Q: The target is a type II toxin-antitoxin system PemK/MazF family toxin from the Patescibacteria group.

Target sequence: MKTAQEIGQLFVNWTKKKLRHHLKEDIILKNEIAELFYREGQIWWTALGKNIGFEMDGKKEEFHRPVLILKKYNEHMCFVLPLTTQVKDQKVWYQVGVSGSDKKRAVNITQGRAISTRRLLRKDSVVEQEELQNVKDAFVKQFI

Starting antibody Fv, with heavy (H:) and light (L:) chains each numbered sequentially: VH: EVQLVESGGGLVQPGGSLRLSCAASGYALPELDINWVRQAPGKGLEWMGWIFTPGDFFIYADSVKGRFTFSLDTSKSTAYLQMNSLRAEDTAVYYCARSFPPNLIVYWGQGTLVTVSS VL: DIQMTQSPSSLSASVGDRVTITCKASQNKLFEVAWYQQKPGKAPKALIYSNKYLISGVPYRFSGSGSGTDFTLTISSLQPEDFATYYCQQIDFEPDTFGQGTKVEIK

All structures and binding effects here are computed, not measured.

What do L:Asp92→Val and L:Glu94→Thr do in CDR-L3?

A: They are predicted to strengthen binding, and this design becomes the template. Salt bridges to the target's Lys123 and Arg122 go, but backbone hydrogen bonds to Ser125 and Asp124 survive as the pose shifts. L:Glu94 sat near the like-charged Asp124, so relieving that repulsion may help, though neither substitution is tested alone.

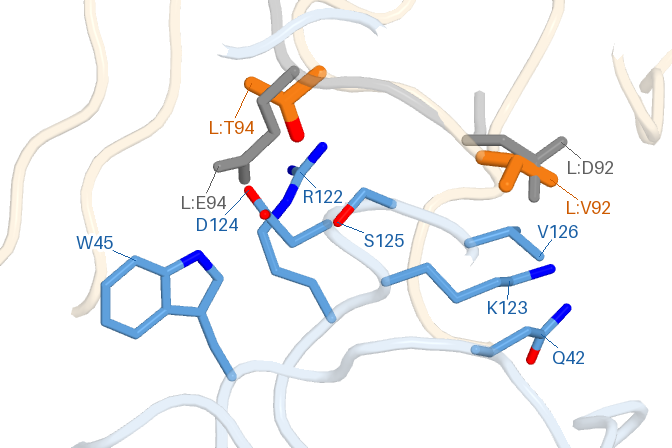
L:Asp92→Val and L:Glu94→Thr by Arg122, Lys123, Asp124 and Ser125, with old side chains gray, new ones orange and target residues blue. These views use one predicted model apiece and draw its polar contacts as dashes; the text follows the consensus of the predictions, so the two can differ.

Q: What about H:Pro102→Val in CDR-H3 with L:Leu30→Thr in CDR-L1?

A: The pair is predicted to weaken binding greatly, with no reliable pose. H:Pro102 rested against Leu36, Trp44 and Leu121, whereas L:Leu30 only grazed Val126. Proline's rigid ring may shape the loop for that hydrophobic patch.

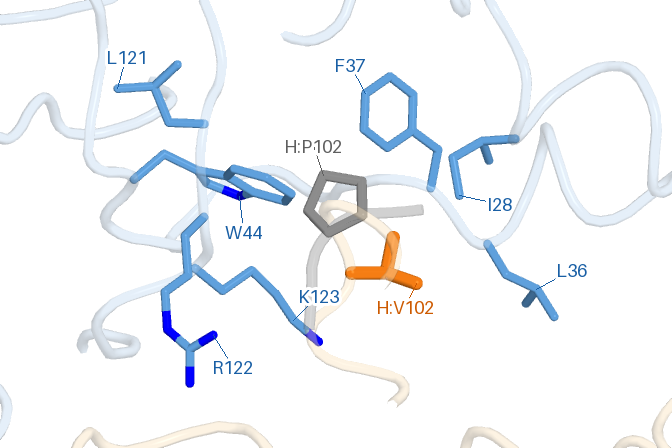
H:Pro102→Val near the target's Leu36, Trp44 and Leu121.

Q: And H:Phe100→Trp in CDR-H3, framework L:Tyr49→Leu and L:Phe93→Leu?

A: A large loss of binding is predicted. H:Trp100 still meets Ile27, but L:Leu49 gives up Phe37 and L:Leu93 gives up Val126. The leucines may lack the reach of the aromatic rings.

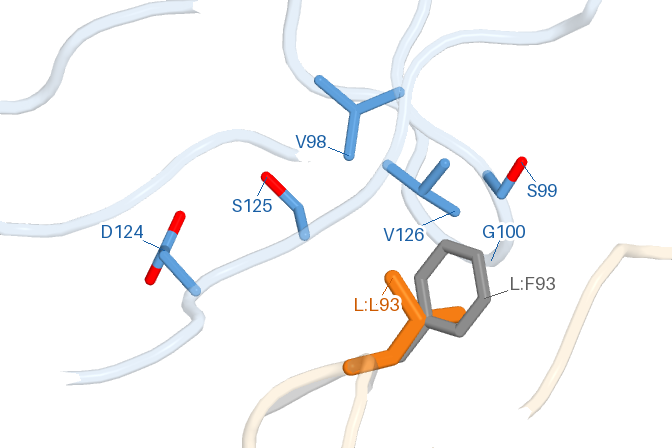
L:Phe93→Leu near the target's Ser99, Ser125 and Val126.

Q: How does H:Asn103→Lys in CDR-H3 fare with L:Thr94→Ile?

A: Predicted binding weakens sharply, and the complex cannot be placed with confidence. H:Asn103 lay against Arg122 and Lys123, hydrogen-bonding to the latter's backbone, while L:Thr94 paired with Asp124's backbone. Lysine plausibly brings unwelcome positive charge to this basic stretch.

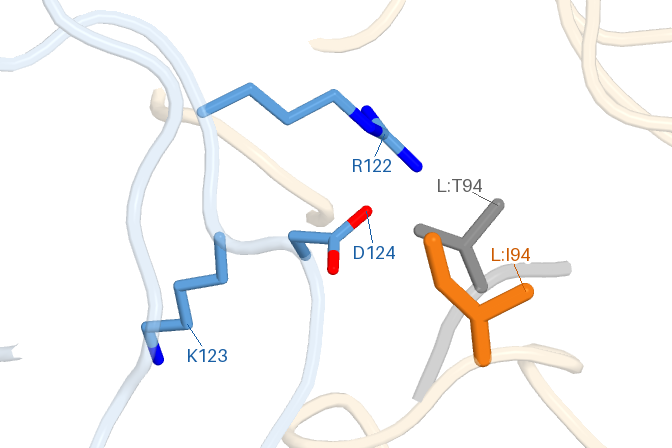
L:Thr94→Ile near the target's Arg122, Lys123 and Asp124.

Q: What comes of H:Asp56→Leu and H:Phe57→Ile in CDR-H2, plus H:Pro102→Thr?

A: They are predicted to weaken binding severely, leaving the pose uncertain. In the template, H:Asp56 touches Lys60, H:Phe57 lies on Trp45 and H:Pro102 on Trp44. Branched side chains may be poor substitutes for rings against these tryptophans.

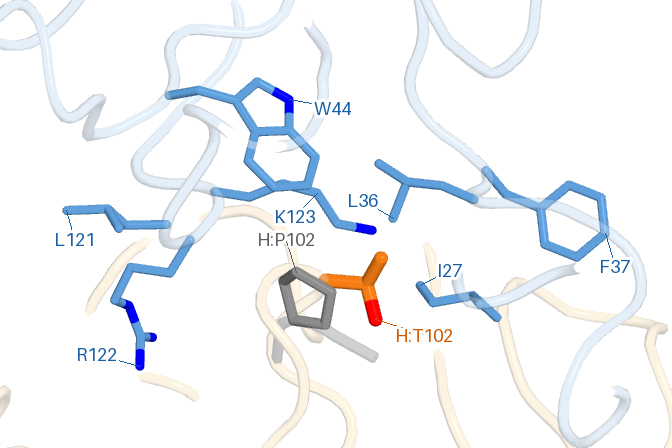
H:Pro102→Thr laid onto the template's pose, near Leu36, Trp44 and Leu121.

Q: What about H:Asp56→Glu, L:Val92→Ile and L:Asp96→Pro, the latter two in CDR-L3?

A: This design is predicted to weaken binding. L:Ile92 adds packing on Gln42, Lys123 and Val126, but L:Pro96 forfeits the salt bridge to Arg122, and H:Glu56 approaches the like-charged Glu61. The electrostatic costs probably outweigh the packing.

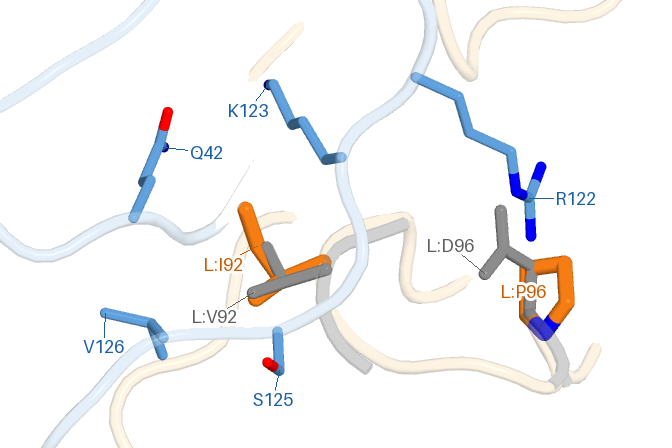
L:Val92→Ile and L:Asp96→Pro near the target's Gln42, Arg122, Lys123 and Val126.

Q: And H:Asn35→Glu in CDR-H1, H:Pro54→Val in CDR-H2 and L:Thr94→Tyr?

A: Binding is expected to weaken greatly. H:Glu35 gains a salt bridge to Arg122, H:Val54 meets Glu62 and L:Tyr94 keeps the backbone bond to Asp124. The pose shifts and L:Phe93 leaves Ser99, but the contacts do not explain so large a loss.

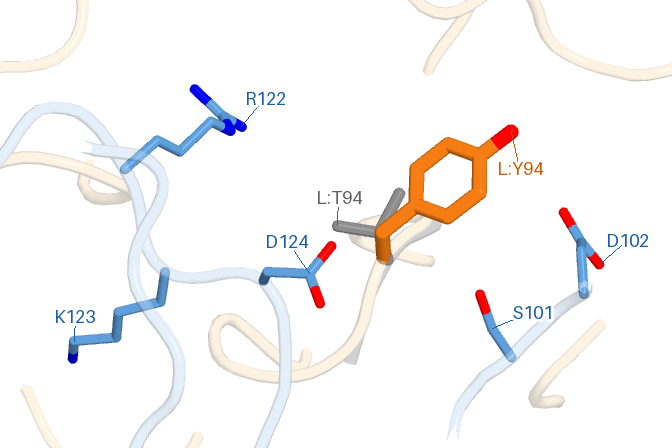
L:Thr94→Tyr near the target's Arg122, Lys123 and Asp124.

Q: What do H:Phe57→Tyr and H:Phe100→Lys do?

A: Together they are predicted to weaken binding. H:Tyr57 keeps Trp45 but loses His64, and H:Lys100 trades packing on Ile27 for a glancing contact with Glu25. Added polarity seems to suit these packing sites poorly.

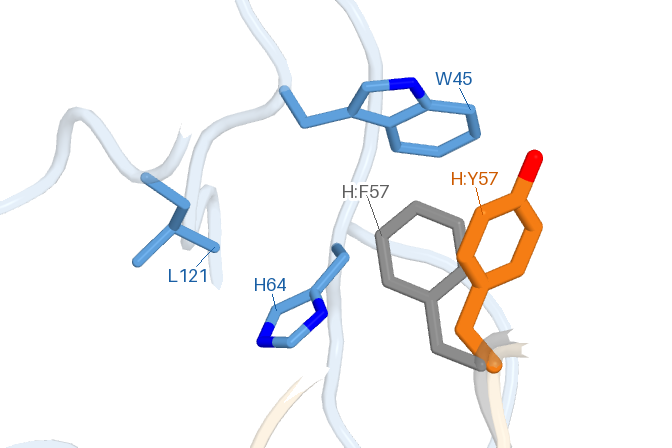
H:Phe57→Tyr near the target's Trp45, His64 and Leu121.

Q: How about L:Thr94→Asn with L:Asp96→Ile?

A: Much weaker binding is predicted, without a dependable pose. L:Thr94 held the backbone of Asp124, and L:Asp96 paired with Arg122. Isoleucine cannot balance arginine's charge, which is a likely contributor.

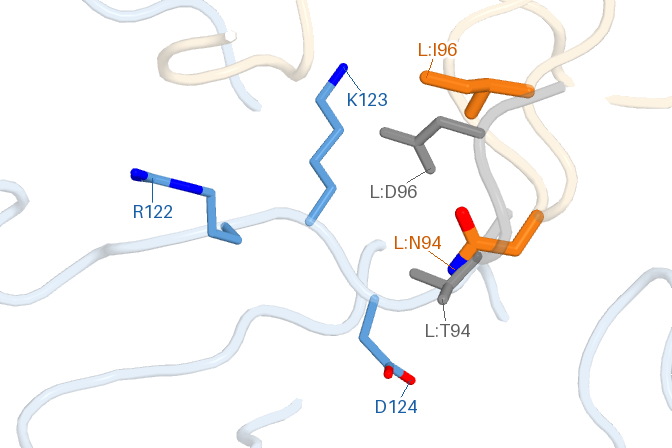
L:Thr94→Asn and L:Asp96→Ile near the target's Arg122, Lys123 and Asp124.

Q: What happens with H:Pro30→Ser in CDR-H1 and H:Pro54→Gly?

A: They are predicted to strengthen binding, and both enter the template. The prolines made little or no contact, whereas the backbones of H:Ser30 and H:Gly54 hydrogen-bond to Arg20 and Lys17. The pose shifts, bringing H:Phe57 onto Leu121 and H:Asp56 to Glu61's backbone. Greater flexibility may let these loops settle against the target's helix.

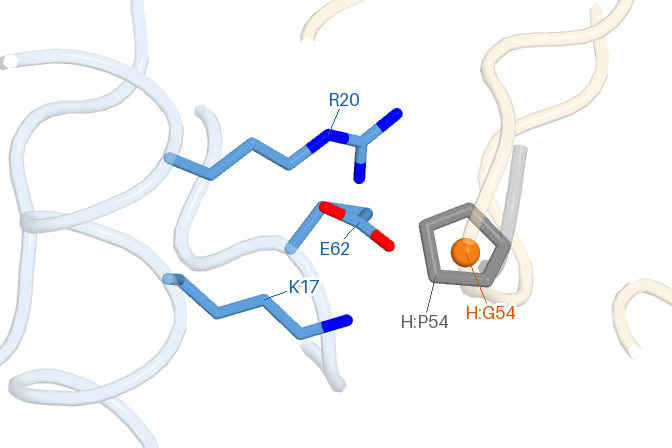
H:Pro54→Gly near the target's Lys17, Arg20 and Glu62.

Q: What about H:Phe100→Arg with L:Lys52→Pro and L:Tyr53→Ala in CDR-L2?

A: The prediction is a steep drop in binding. H:Phe100 had lain against Ile27 and Lys30, and L:Tyr53 against Ile33 and Leu36; position 52 had no lasting contact. None of the replacements holds the target and the pose shifts, suggesting that the lost aromatic packing matters.

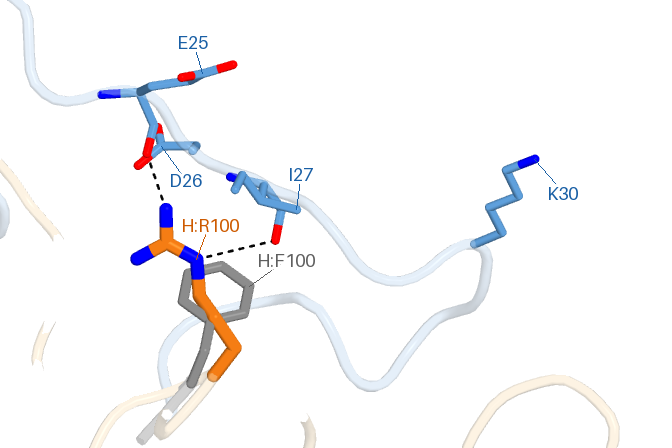
H:Phe100→Arg near the target's Glu25, Ile27 and Lys30.

Q: And H:Asn103→Trp with L:Leu30→Tyr?

A: These are predicted to weaken binding greatly, and no trustworthy pose emerges. L:Leu30 only brushed Val126, but H:Asn103 bonded to Lys123's backbone. Tryptophan, like lysine earlier, may be too large to take over that role.

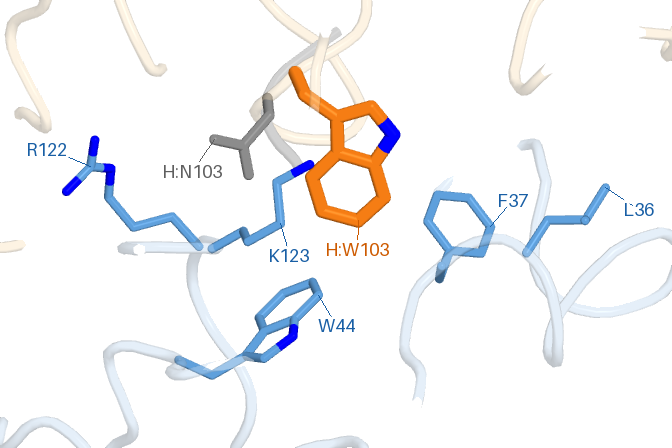
H:Asn103→Trp near the target's Trp44, Arg122 and Lys123.

Q: What follows from H:Asp56→Trp and H:Phe100→Met?

A: Predicted binding falls a long way. H:Trp56 loses Lys60 and Glu61 and just skims Glu62, while H:Met100 leaves Ile27 and Lys30. Neighboring H:Phe52 and H:Phe57 also shed contacts, so tryptophan's bulk may unseat CDR-H2, despite the removal of a like-charge pairing.

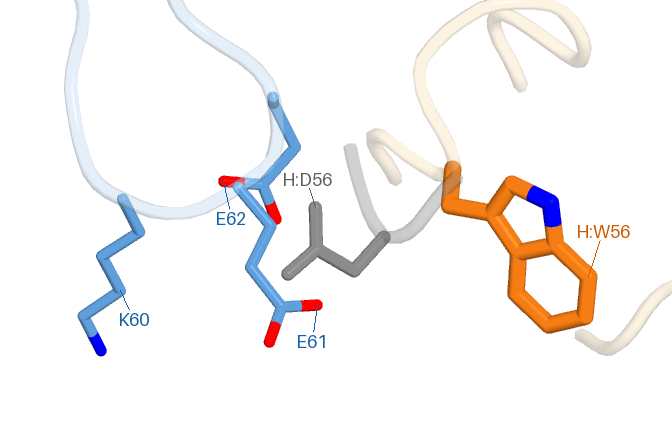
H:Asp56→Trp near the target's Lys60, Glu61 and Glu62.

Q: How do H:Ser30→Arg, H:Phe52→Tyr in CDR-H2 and L:Val92→Ala fare?

A: They are predicted to strengthen binding and are carried forward as the template. H:Arg30 loses the bond to Arg20, and H:Tyr52 keeps Glu62 and Leu121 but not His21. L:Ala92 drops its packing on Lys123 and Val126 while retaining the backbone bond to Ser125. These contacts leave the gain unexplained.

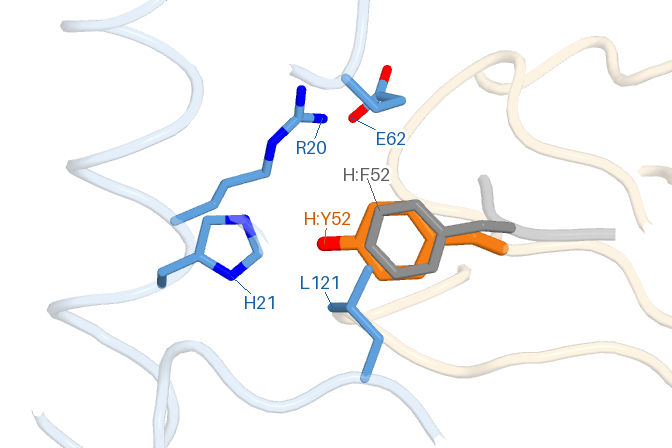
H:Phe52→Tyr near the target's His21, Glu62 and Leu121.

Q: What about H:Phe100→Leu with L:Phe93→Ser?

A: The pair is predicted to weaken binding. H:Phe100, by now resting on Leu29, gives way to a leucine that scarcely reaches Ile33. L:Ser93 exchanges packing on Ser125 and Val126 for a hydrogen bond to Ser99's backbone, which apparently cannot make up for the missing rings.

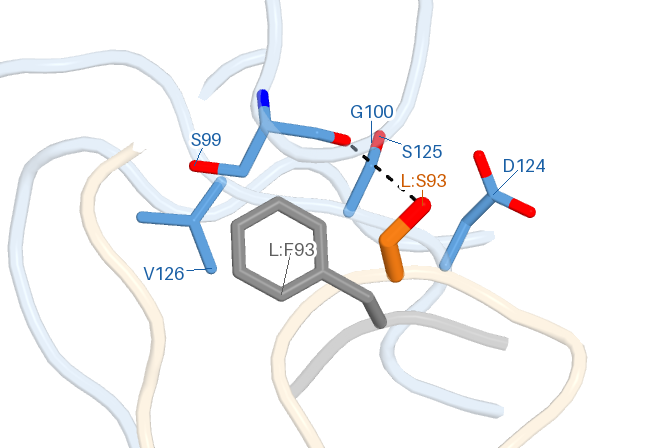
L:Phe93→Ser near the target's Ser99, Ser125 and Val126.

Q: And H:Phe57→Tyr with L:Thr94→Trp?

A: Binding is predicted to weaken drastically, with no convincing pose. H:Phe57 contacted Trp45, Glu62, His64 and Leu121. In this template L:Thr94 hydrogen-bonds to Arg122 and the backbone of Lys123, besides pairing with Asp124's backbone. Tryptophan lacks threonine's hydroxyl and may crowd the strand.

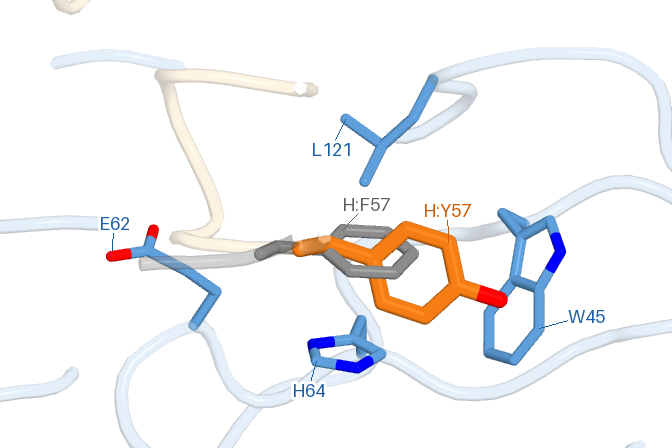
H:Phe57→Tyr laid onto the template's pose, near Trp45, Glu62, His64 and Leu121.

Q: What do H:Ile59→Val in CDR-H2 and L:Glu32→Gln in CDR-L1 do?

A: They are predicted to weaken binding greatly. H:Val59 loses faint contacts with Trp45 and Arg122. L:Gln32 replaces the salt bridge to Lys123 with neutral hydrogen bonds to Lys123 and Gln42. The bonds from L:Tyr49 to Lys123 and L:Ala92 to Ser125 also vanish, suggesting that the charge helps seat the light chain.

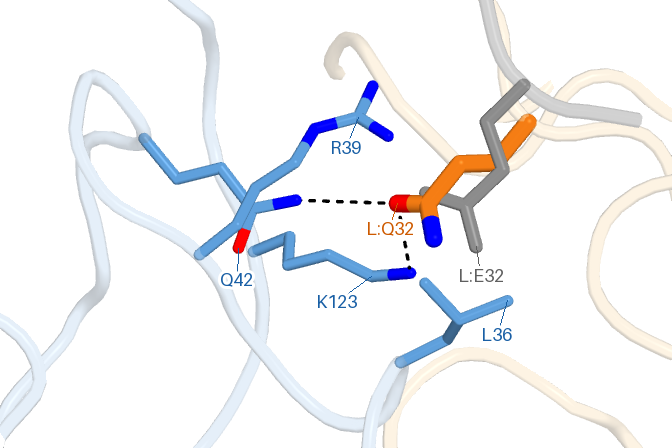
L:Glu32→Gln near the target's Arg39, Gln42 and Lys123.

Q: Which design is best overall?

A: The one combining H:Pro30→Arg, H:Phe52→Tyr, H:Pro54→Gly, L:Asp92→Ala and L:Glu94→Thr. It is predicted to bind far more strongly than the start, with a confidently modelled interface.

Final sequence: VH: EVQLVESGGGLVQPGGSLRLSCAASGYALRELDINWVRQAPGKGLEWMGWIYTGGDFFIYADSVKGRFTFSLDTSKSTAYLQMNSLRAEDTAVYYCARSFPPNLIVYWGQGTLVTVSS VL: DIQMTQSPSSLSASVGDRVTITCKASQNKLFEVAWYQQKPGKAPKALIYSNKYLISGVPYRFSGSGSGTDFTLTISSLQPEDFATYYCQQIAFTPDTFGQGTKVEIK

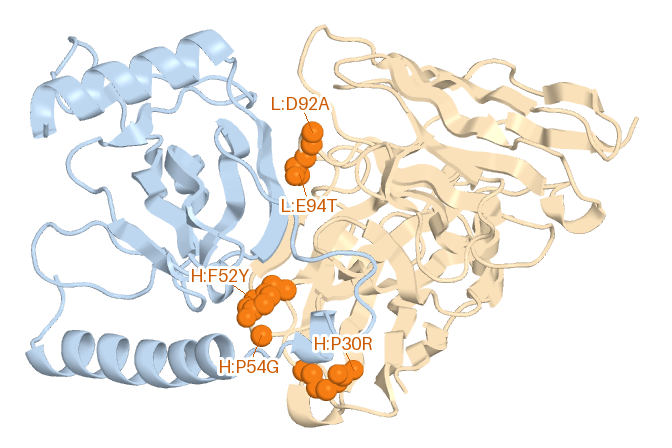
The final complex, with the target pale blue, the binder pale orange and side chains that differ from the start as orange spheres.

Q: What does this target want from a binder?

A: The predictions favor a close fit to the target's strand from Leu121 to Val126. Acidic L:Asp96 and L:Glu32 pair with Arg122 and Lys123, compact polar H:Asn103 and L:Thr94 supply hydrogen bonds, and small L:Ala92 bonds through its backbone to Ser125.

Around that strand they favor rings: H:Phe57 on Trp45 and His64, H:Tyr52 on Leu121, H:Pro102 on Trp44, H:Phe100 on Leu29, L:Tyr49 on Phe37 and L:Phe93 on Val126. Flexible H:Gly54 offers its backbone to Lys17.

They disfavor neutralizing L:Glu32 or L:Asp96, placing acid or bulk at light-chain position 94, enlarging H:Asn103 or H:Asp56, and replacing H:Phe57, H:Phe100 or H:Pro102. Because every design changes several residues together, these position-by-position preferences remain inferences.